The target is a HIT domain-containing protein from Candidatus Levybacteria.

Target sequence: MRCDICLSNSGKKRISPGKQIYNGKFWLIEHAYPSKIKGWLVIVLKKHKNVLHDLTPEEFKELSMLQHKTSILLKNEFDCKKEYIACFSEKKHYQHIHFHIIPVAKNLSDNNLGPNLFFLGGKLLPQKEIINICSRLNKNIRT

Starting nanobody, numbered sequentially: QVQLVESGGGLVQPGRSLRLSCAASGYSLRYLVVAWYRQAPGKQRELVASIAFAGFTRYADSVKGRFTISRDNGKNTVYLQMNSLKPEDTAVYYCNVQDIDYWGQGTQVTVSS

Modelled complex:
């Protein structure tokens, strides 16, 4: 069965137009593509696993550290008021475990909070902007 | 040139089902927020259902449990399955691509004895 996340992880067919933001022991960090939100990141498991209960404790330990690290990164880079974290791995060819972490803008109306964030209107970010964001975040994620 | 074509409307008795289709040409619906709206005569247009990039769906309270929105990216089409139809569901139903604010011409749904 084809896994588009595996193809992206290996570099054979990258999903993000920008460079990989972080390369950890068990997880990668990428910018989502396409995206309407600057700093919509995905924390992607390196190994092909489709369900959370198959993750090792060590994979979860690194995930927790990365979720904290990226929360701080997003606050510093985008001045967001909150960060939402979600894992929805149901789409055909994208069942490979990945966690979204999404900065919520200070000026976002109440109608777009919570699950409504996924229905945010507006235009997709240009590829050039995602490329620039990825380069900046790659530099700035280091402590 | 974007075109949205709604189909599947008609006249049905209460309790029956219809399936609406919104087929796009000239533009991919993949990754976009697509919604169904409806407007009855003399009333304001209202959101019925929408489907987002990540597969999240949203429904008006009046249709929850009866209507299901879905997407087939291979056919570049969004569907609205309407079950247990009521006379109150009578309206012109419009497909909208939120990201580009584009609307179809509409398809009539009439639920009557």
């Amino acid at each position: 069965m084809r896994c588009d996340i595996c193809l992206s992880n290996s570099g054979k067919k990258r999903i993000s137009p920008g460079k990989q933001i972080y390369n950890g022991k068990f997880w990668l960090i990428e910018h989502a593509y396409p995206s309407k939100i600057k700093g919509w990141l995905v924390i992607v498991l390196k190994k092909h696993k489709n369900v959370l209960h198959d993750l090792t404790p060590e994979e979860f330990k690194e995930l927790s550290m990365l979720q904290h690290k990226t929360s701080i990164l997003l606050k510093n880079e985008f001045d967001c008021k909150k960060e939402y974290i979600a894992c929805f791995s149901e789409k055909k060819h994208y069942q490979h475990i990945h966690f979204h972490i999404i900065p919520v803008a200070k000026n976002l109306s109440d109608n777009n909070l919570g699950p409504n964030l996924f229905f945010l209107g507006g235009k997709l970010l240009p590829q050039k902007e995602i490329i620039n964001i990825c380069s900046r975040l790659n530099k700035n994620i280091r402590t | 040139q974007v075109q949205l074509v709604e189909s599947g409307g008609g006249l049905v008795q209460p309790g029956r089902s219809l399936r609406l289709s919104c087929a796009a040409s000239g533009y991919s619906l993949r990754y976009l927020v697509v919604a169904w709206y409806r407007q009855a005569p003399g009333k304001q247009r209202e959101l019925v259902a929408s489907i987002a990039f990540a597969g999240f769906t949203r429904y008006a309270d009046s249709v929850k449990g009866r209507f299901t929105i879905s997407r087939d990216n291979g056919k570049n089409t969004v569907y609205l399955q309407m079950n247990s139809l009521k006379p109150e569901d009578t309206a012109v139903y419009y497909c909208n691509v939120q990201d580009i604010d584009y609307w179809g011409q509409g398809t009539q749904v009439t639920v009557s004895s």

All structures and outcomes here are computed predictions, untested by experiment.

## Mutant 1

The binder's Ser50 (CDR2) rests against target Phe119, while Gln98 (CDR3) hydrogen-bonds to that residue's backbone and meets target Gly121. What do the swaps S50M and Q98E do?

Result: The modelled interface deteriorates, leaving no reliable placement. Glutamate cannot donate glutamine's hydrogen bond, and methionine may crowd Phe119. The starting design remains the baseline.

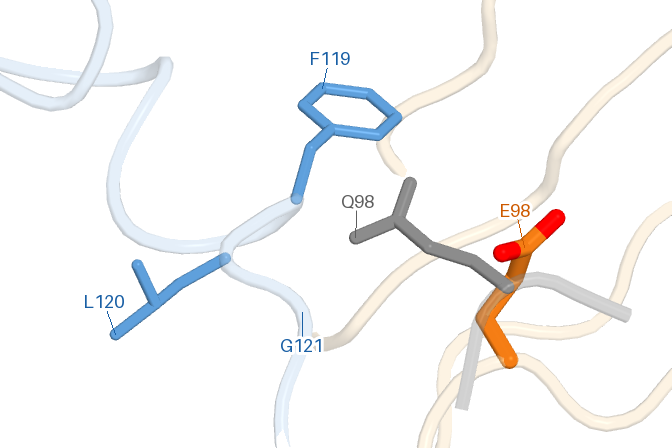
Q98E near target Phe119, Leu120 and Gly121, with the old side chain gray, the new one orange and target residues blue. Here and below, any dashes link polar atoms that lie close in one sampled model; some don't hold up in repeat predictions, and the text doesn't count them.

## Mutant 2

Tyr31 (CDR1) contacts target Pro34; in CDR2, Ile51 grazes target Phe119 and Ala54 has no steady partner. How do Y31L, I51F and A54G fare?

Result: They come out behind in the prediction and are dropped. The binder's position is uncertain, and contacts do not explain the loss.

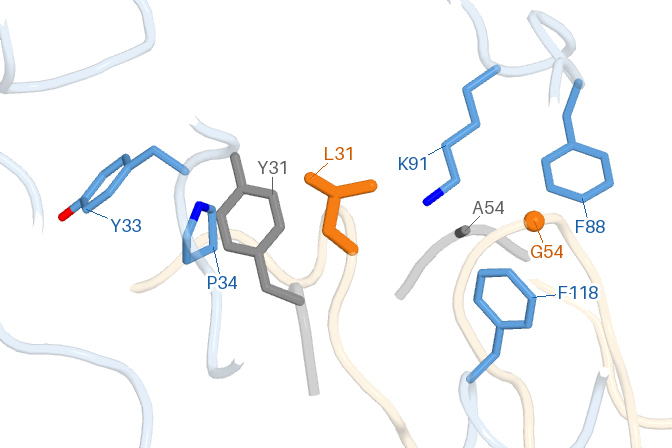
Y31L and A54G with target Tyr33, Pro34, Phe88, Lys91 and Phe118.

## Mutant 3

Arg30 (CDR1) and Ala54 lack steady contacts, while Arg58 (CDR2) lies against target Phe119. What follows from R30E, A54G and R58K?

Result: A predicted gain makes this the baseline. Lys58 keeps Phe119 and hydrogen-bonds to target Asn116, which the shorter side chain may reach more comfortably. Gly54 brushes target Phe88, and Glu30 has no steady partner. Tyr31 gains target Ala32, Trp40 and His100, while Ser50, Phe56 and Gln98 lose some packing. No single swap can claim the credit.

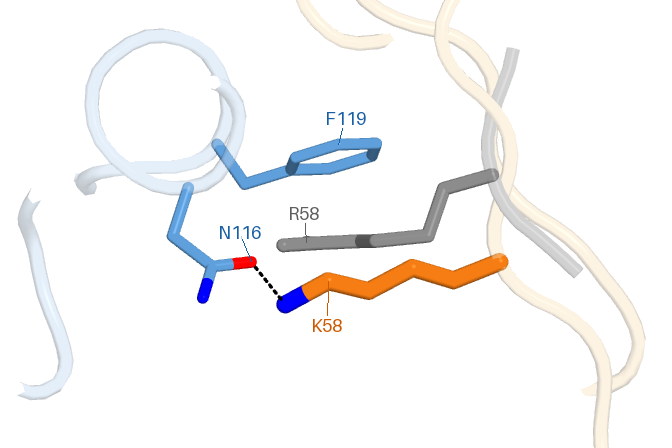
R58K beside target Asn116 and Phe119.

## Mutant 4

Leu32 (CDR1) only skims target Leu124, as Ser50 does target Phe119. What happens with L32Y and S50T?

Result: The modelled interface deteriorates sharply, and the baseline stays. No dependable arrangement emerges; perhaps these light contacts leave little room for a ring or an extra methyl group.

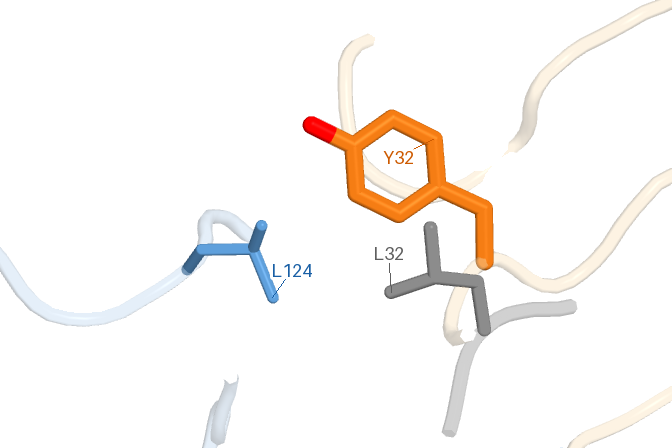
L32Y beside target Leu124.

## Mutant 5

Phe53 (CDR2) nestles among target Trp40, Phe88, His100, Ile102 and Phe118. Asp99 (CDR3) forms a salt bridge with target Lys36 and meets target Leu124. What about F53L and D99G, plus S50T next to Phe119?

Result: The trio is expected to reduce affinity and is set aside. The complex is poorly defined, and leucine may fill the largely aromatic pocket less well than a flat ring.

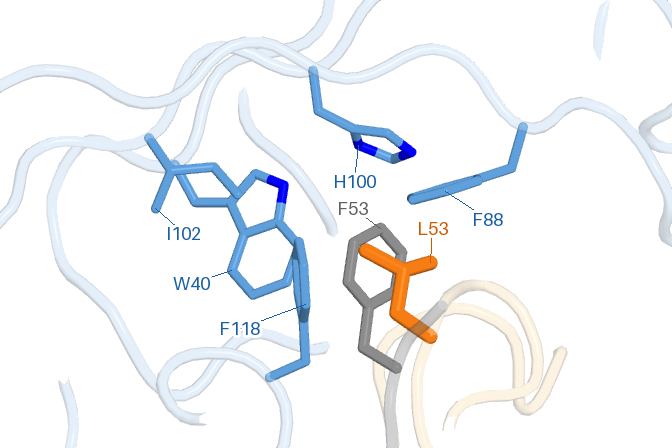
F53L among target Trp40, Phe88, His100, Ile102 and Phe118.

## Mutant 6

Phe53 occupies that pocket, and Phe56 (CDR2) covers target Pro115, Phe118 and Phe119. How does the binder respond to F53P and F56I?

Result: A large predicted loss rules them out. The binder has no clear seat, plausibly because both rings are gone and proline constrains the loop.

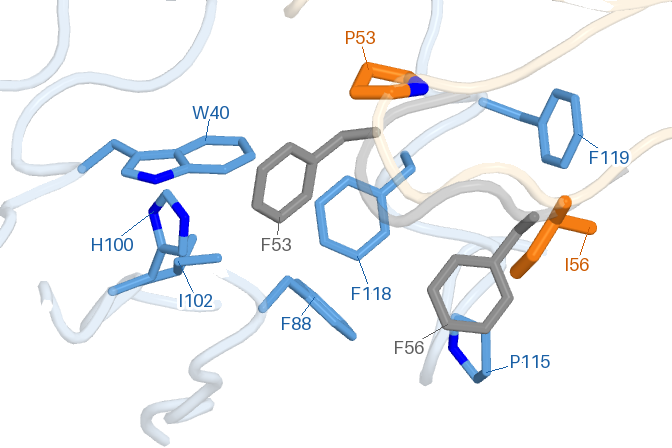
F53P and F56I with target Trp40, Phe88, His100, Pro115, Phe118 and Phe119.

## Mutant 7

Ile100 (CDR3) contacts target Leu124, Leu32 grazes it, and Phe53 sits in the pocket by target Trp40. What comes of L32Y, F53Y and I100F?

Result: This mutant falls far behind the baseline in the prediction, without a trustworthy placement. Tyrosine's hydroxyl may be costly to bury, and two new rings could crowd Leu124.

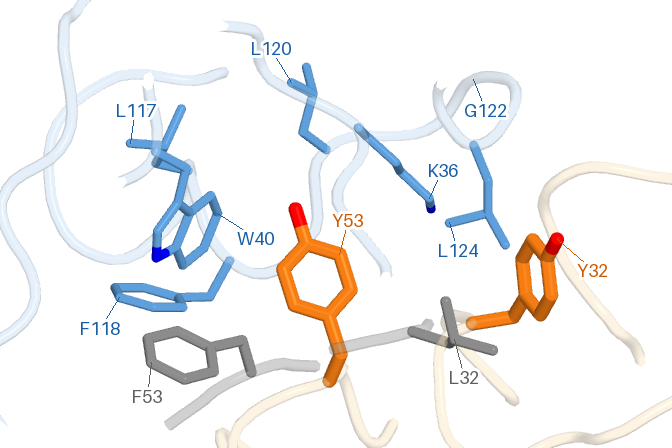
F53Y and L32Y with target Lys36, Trp40, Phe118 and Leu124.

## Mutant 8

Leu32 lightly touches target Leu124, while Lys58 engages target Asn116 and Phe119. Where do L32S and K58R lead?

Result: Affinity is expected to fall, so neither is kept. The geometry is unresolved, but serine offers less nonpolar surface, and arginine may suit Asn116 less well.

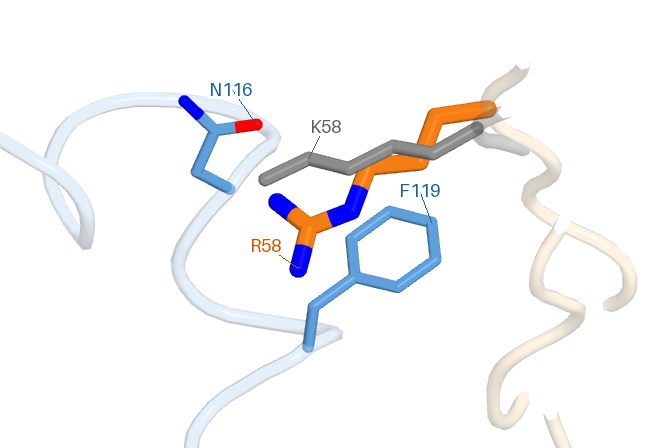
K58R beside target Asn116 and Phe119.

## Mutant 9

Ser28 (CDR1) hydrogen-bonds to target Lys91, and Asp99 pairs with target Lys36. What is the effect of S28R and D99L?

Result: The predicted loss is large, and the baseline holds. No convincing complex forms in the model. Arginine may repel Lys91, while leucine could be too bulky near Lys36.

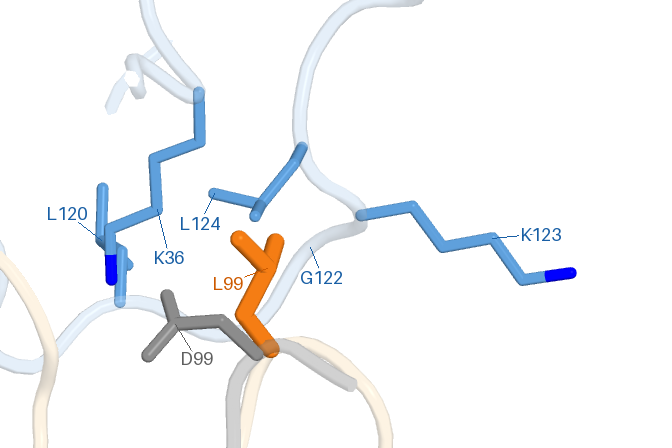
D99L in a mutant and baseline overlay, with target Lys36, Gly122 and Leu124.

## Mutant 10

Ser50 brushes target Phe119, and Phe53 lies between target Trp40, Phe88 and their neighbours. How do S50V and F53L perform?

Result: They finish far behind in the prediction and are discarded. With the placement in doubt, either the missing ring or valine's branching could be responsible.

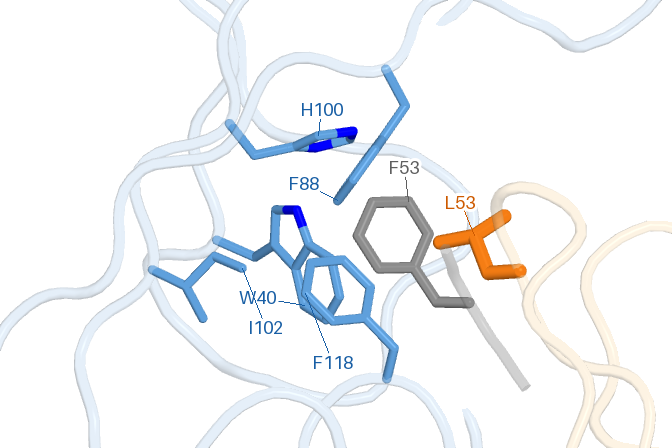
F53L surrounded by target Trp40, Phe88, His100, Ile102 and Phe118.

## Mutant 11

Glu30 has no steady partner, Phe53 fills the aromatic pocket, and Asp99 contacts target Lys36 and Leu124. What do E30H, F53Y and D99N bring?

Result: The modelled interface deteriorates badly, leaving the baseline unchanged. The binder's orientation is unsettled. The hydroxyl at 53 is again a suspect, though it never appears alone.

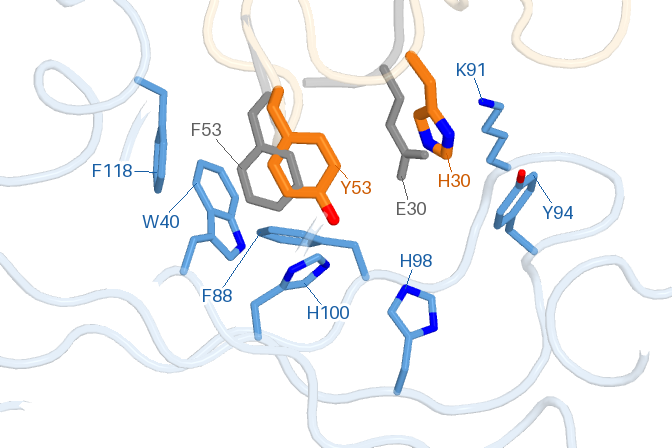
F53Y and E30H in a mutant and baseline overlay, with target Trp40, Phe88, Lys91 and His100.

## Mutant 12

Lys58 hydrogen-bonds to target Asn116, and Asp99 offsets the charge of target Lys36. What happens under K58R and D99K?

Result: They are expected to reduce affinity greatly and are not retained. No firm placement appears; Lys99 might repel Lys36, and arginine could compromise the Asn116 bond.

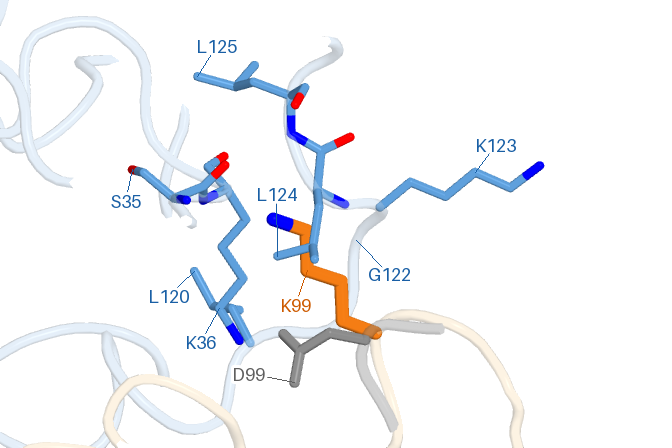
D99K in a mutant and baseline overlay, with target Lys36, Lys123 and Leu124.

## Mutant 13

Tyr31 now contacts target Ala32, Tyr33, Trp40 and His100, while Ile51 grazes target Phe119. How do Y31L and I51F fare here?

Result: The modelled interface improves, giving a new baseline. Leu31 keeps only Trp40, Phe51 still just skims Phe119, and Ser50 regains its packing there. These contacts do not readily explain the gain. This design differs from mutant 2 only by R30E and R58K, so context evidently matters.

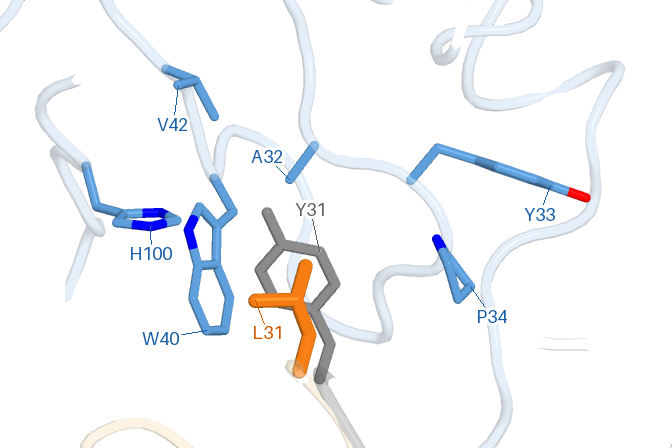
Y31L with target Ala32, Tyr33, Trp40 and His100.

## Mutant 14

Glu30 brushes target Lys91, Leu32 rests against target Pro34, and Phe51 skims target Phe119. What do E30F, L32W and F51Q change?

Result: A large predicted loss leaves the baseline in place. The model cannot position the binder reliably. Tryptophan may crowd Pro34, and phenylalanine removes a negative charge near Lys91.

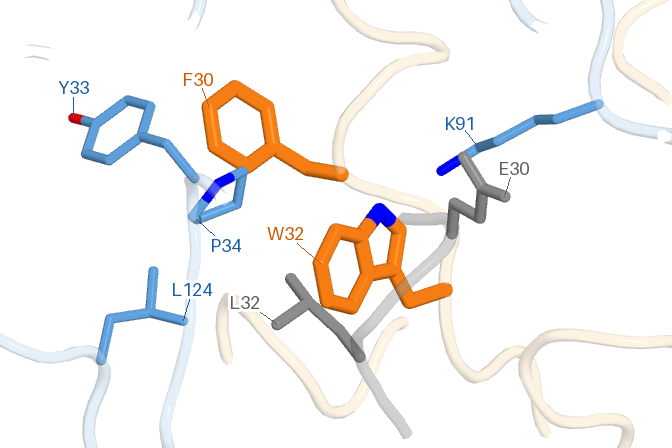
L32W and E30F with target Tyr33, Pro34, Lys91 and Leu124.

## Mutant 15

Asp99 forms its salt bridge with target Lys36, and both it and Ile100 contact target Leu124. What follows from D99S and I100T?

Result: The pair comes out far ahead in the prediction and is kept. Ser99 merely brushes target Gly121, and Thr100 has no steady contact. However, Gln98 now lies against Gly121 and hydrogen-bonds to the backbone of target Gly122 through both its side chain and its backbone. The smaller neighbours may let CDR3 settle against this glycine-rich loop, outweighing the lost salt bridge.

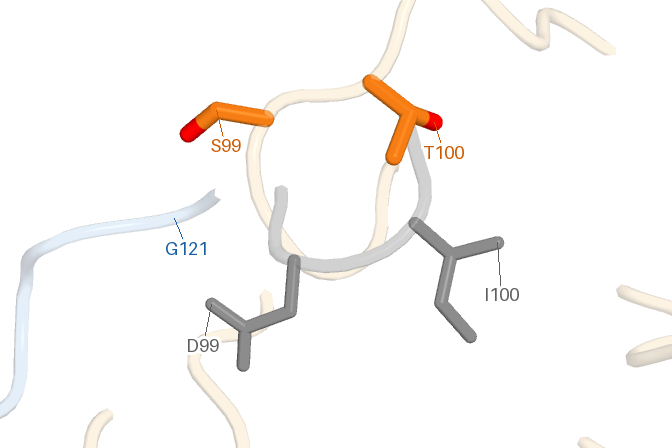
D99S and I100T near target Gly121, with the two binders overlaid.

## What the target wants

Mutant 15 is the best design overall, far ahead of the start, with a confidently predicted interface. It carries R30E, Y31L, I51F, A54G, R58K, D99S and I100T.

Final sequence: QVQLVESGGGLVQPGRSLRLSCAASGYSLELLVVAWYRQAPGKQRELVASFAFGGFTKYADSVKGRFTISRDNGKNTVYLQMNSLKPEDTAVYYCNVQSTDYWGQGTQVTVSS

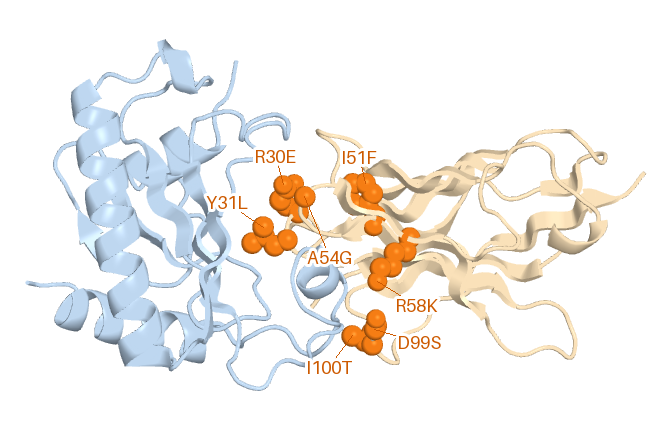
The final complex, with the target pale blue, the binder pale orange and side chains that differ from the start as orange spheres.

The predictions favor an aromatic core in CDR2: Phe53 among target Trp40, Phe88, His100 and Phe118, and Phe56 over target Pro115, Phe118 and Phe119. Compact Val33, Ser50 and Ala52 also meet Phe119, while Lys58 adds a hydrogen bond to target Asn116.

In CDR1, they favor leucine at 31 against target Trp40, with Tyr27 and Leu32 covering target Pro34 and Leu124. Polar Ser28, acidic Glu30 and framework Asn73 attend target Lys91, and Asn73 also bonds to the backbone of target Lys92. In CDR3, they favor Gln98 against the target's Gly122 backbone, followed by small polar residues at 99 and 100; the salt bridge to target Lys36 appears dispensable.

The modelled losses argue against replacing Phe53 or Phe56, enlarging Ser50, putting rings at 32, restoring Arg58, or placing positive charge at 28 or 99. Since every mutant combines swaps, these cautions remain inferences.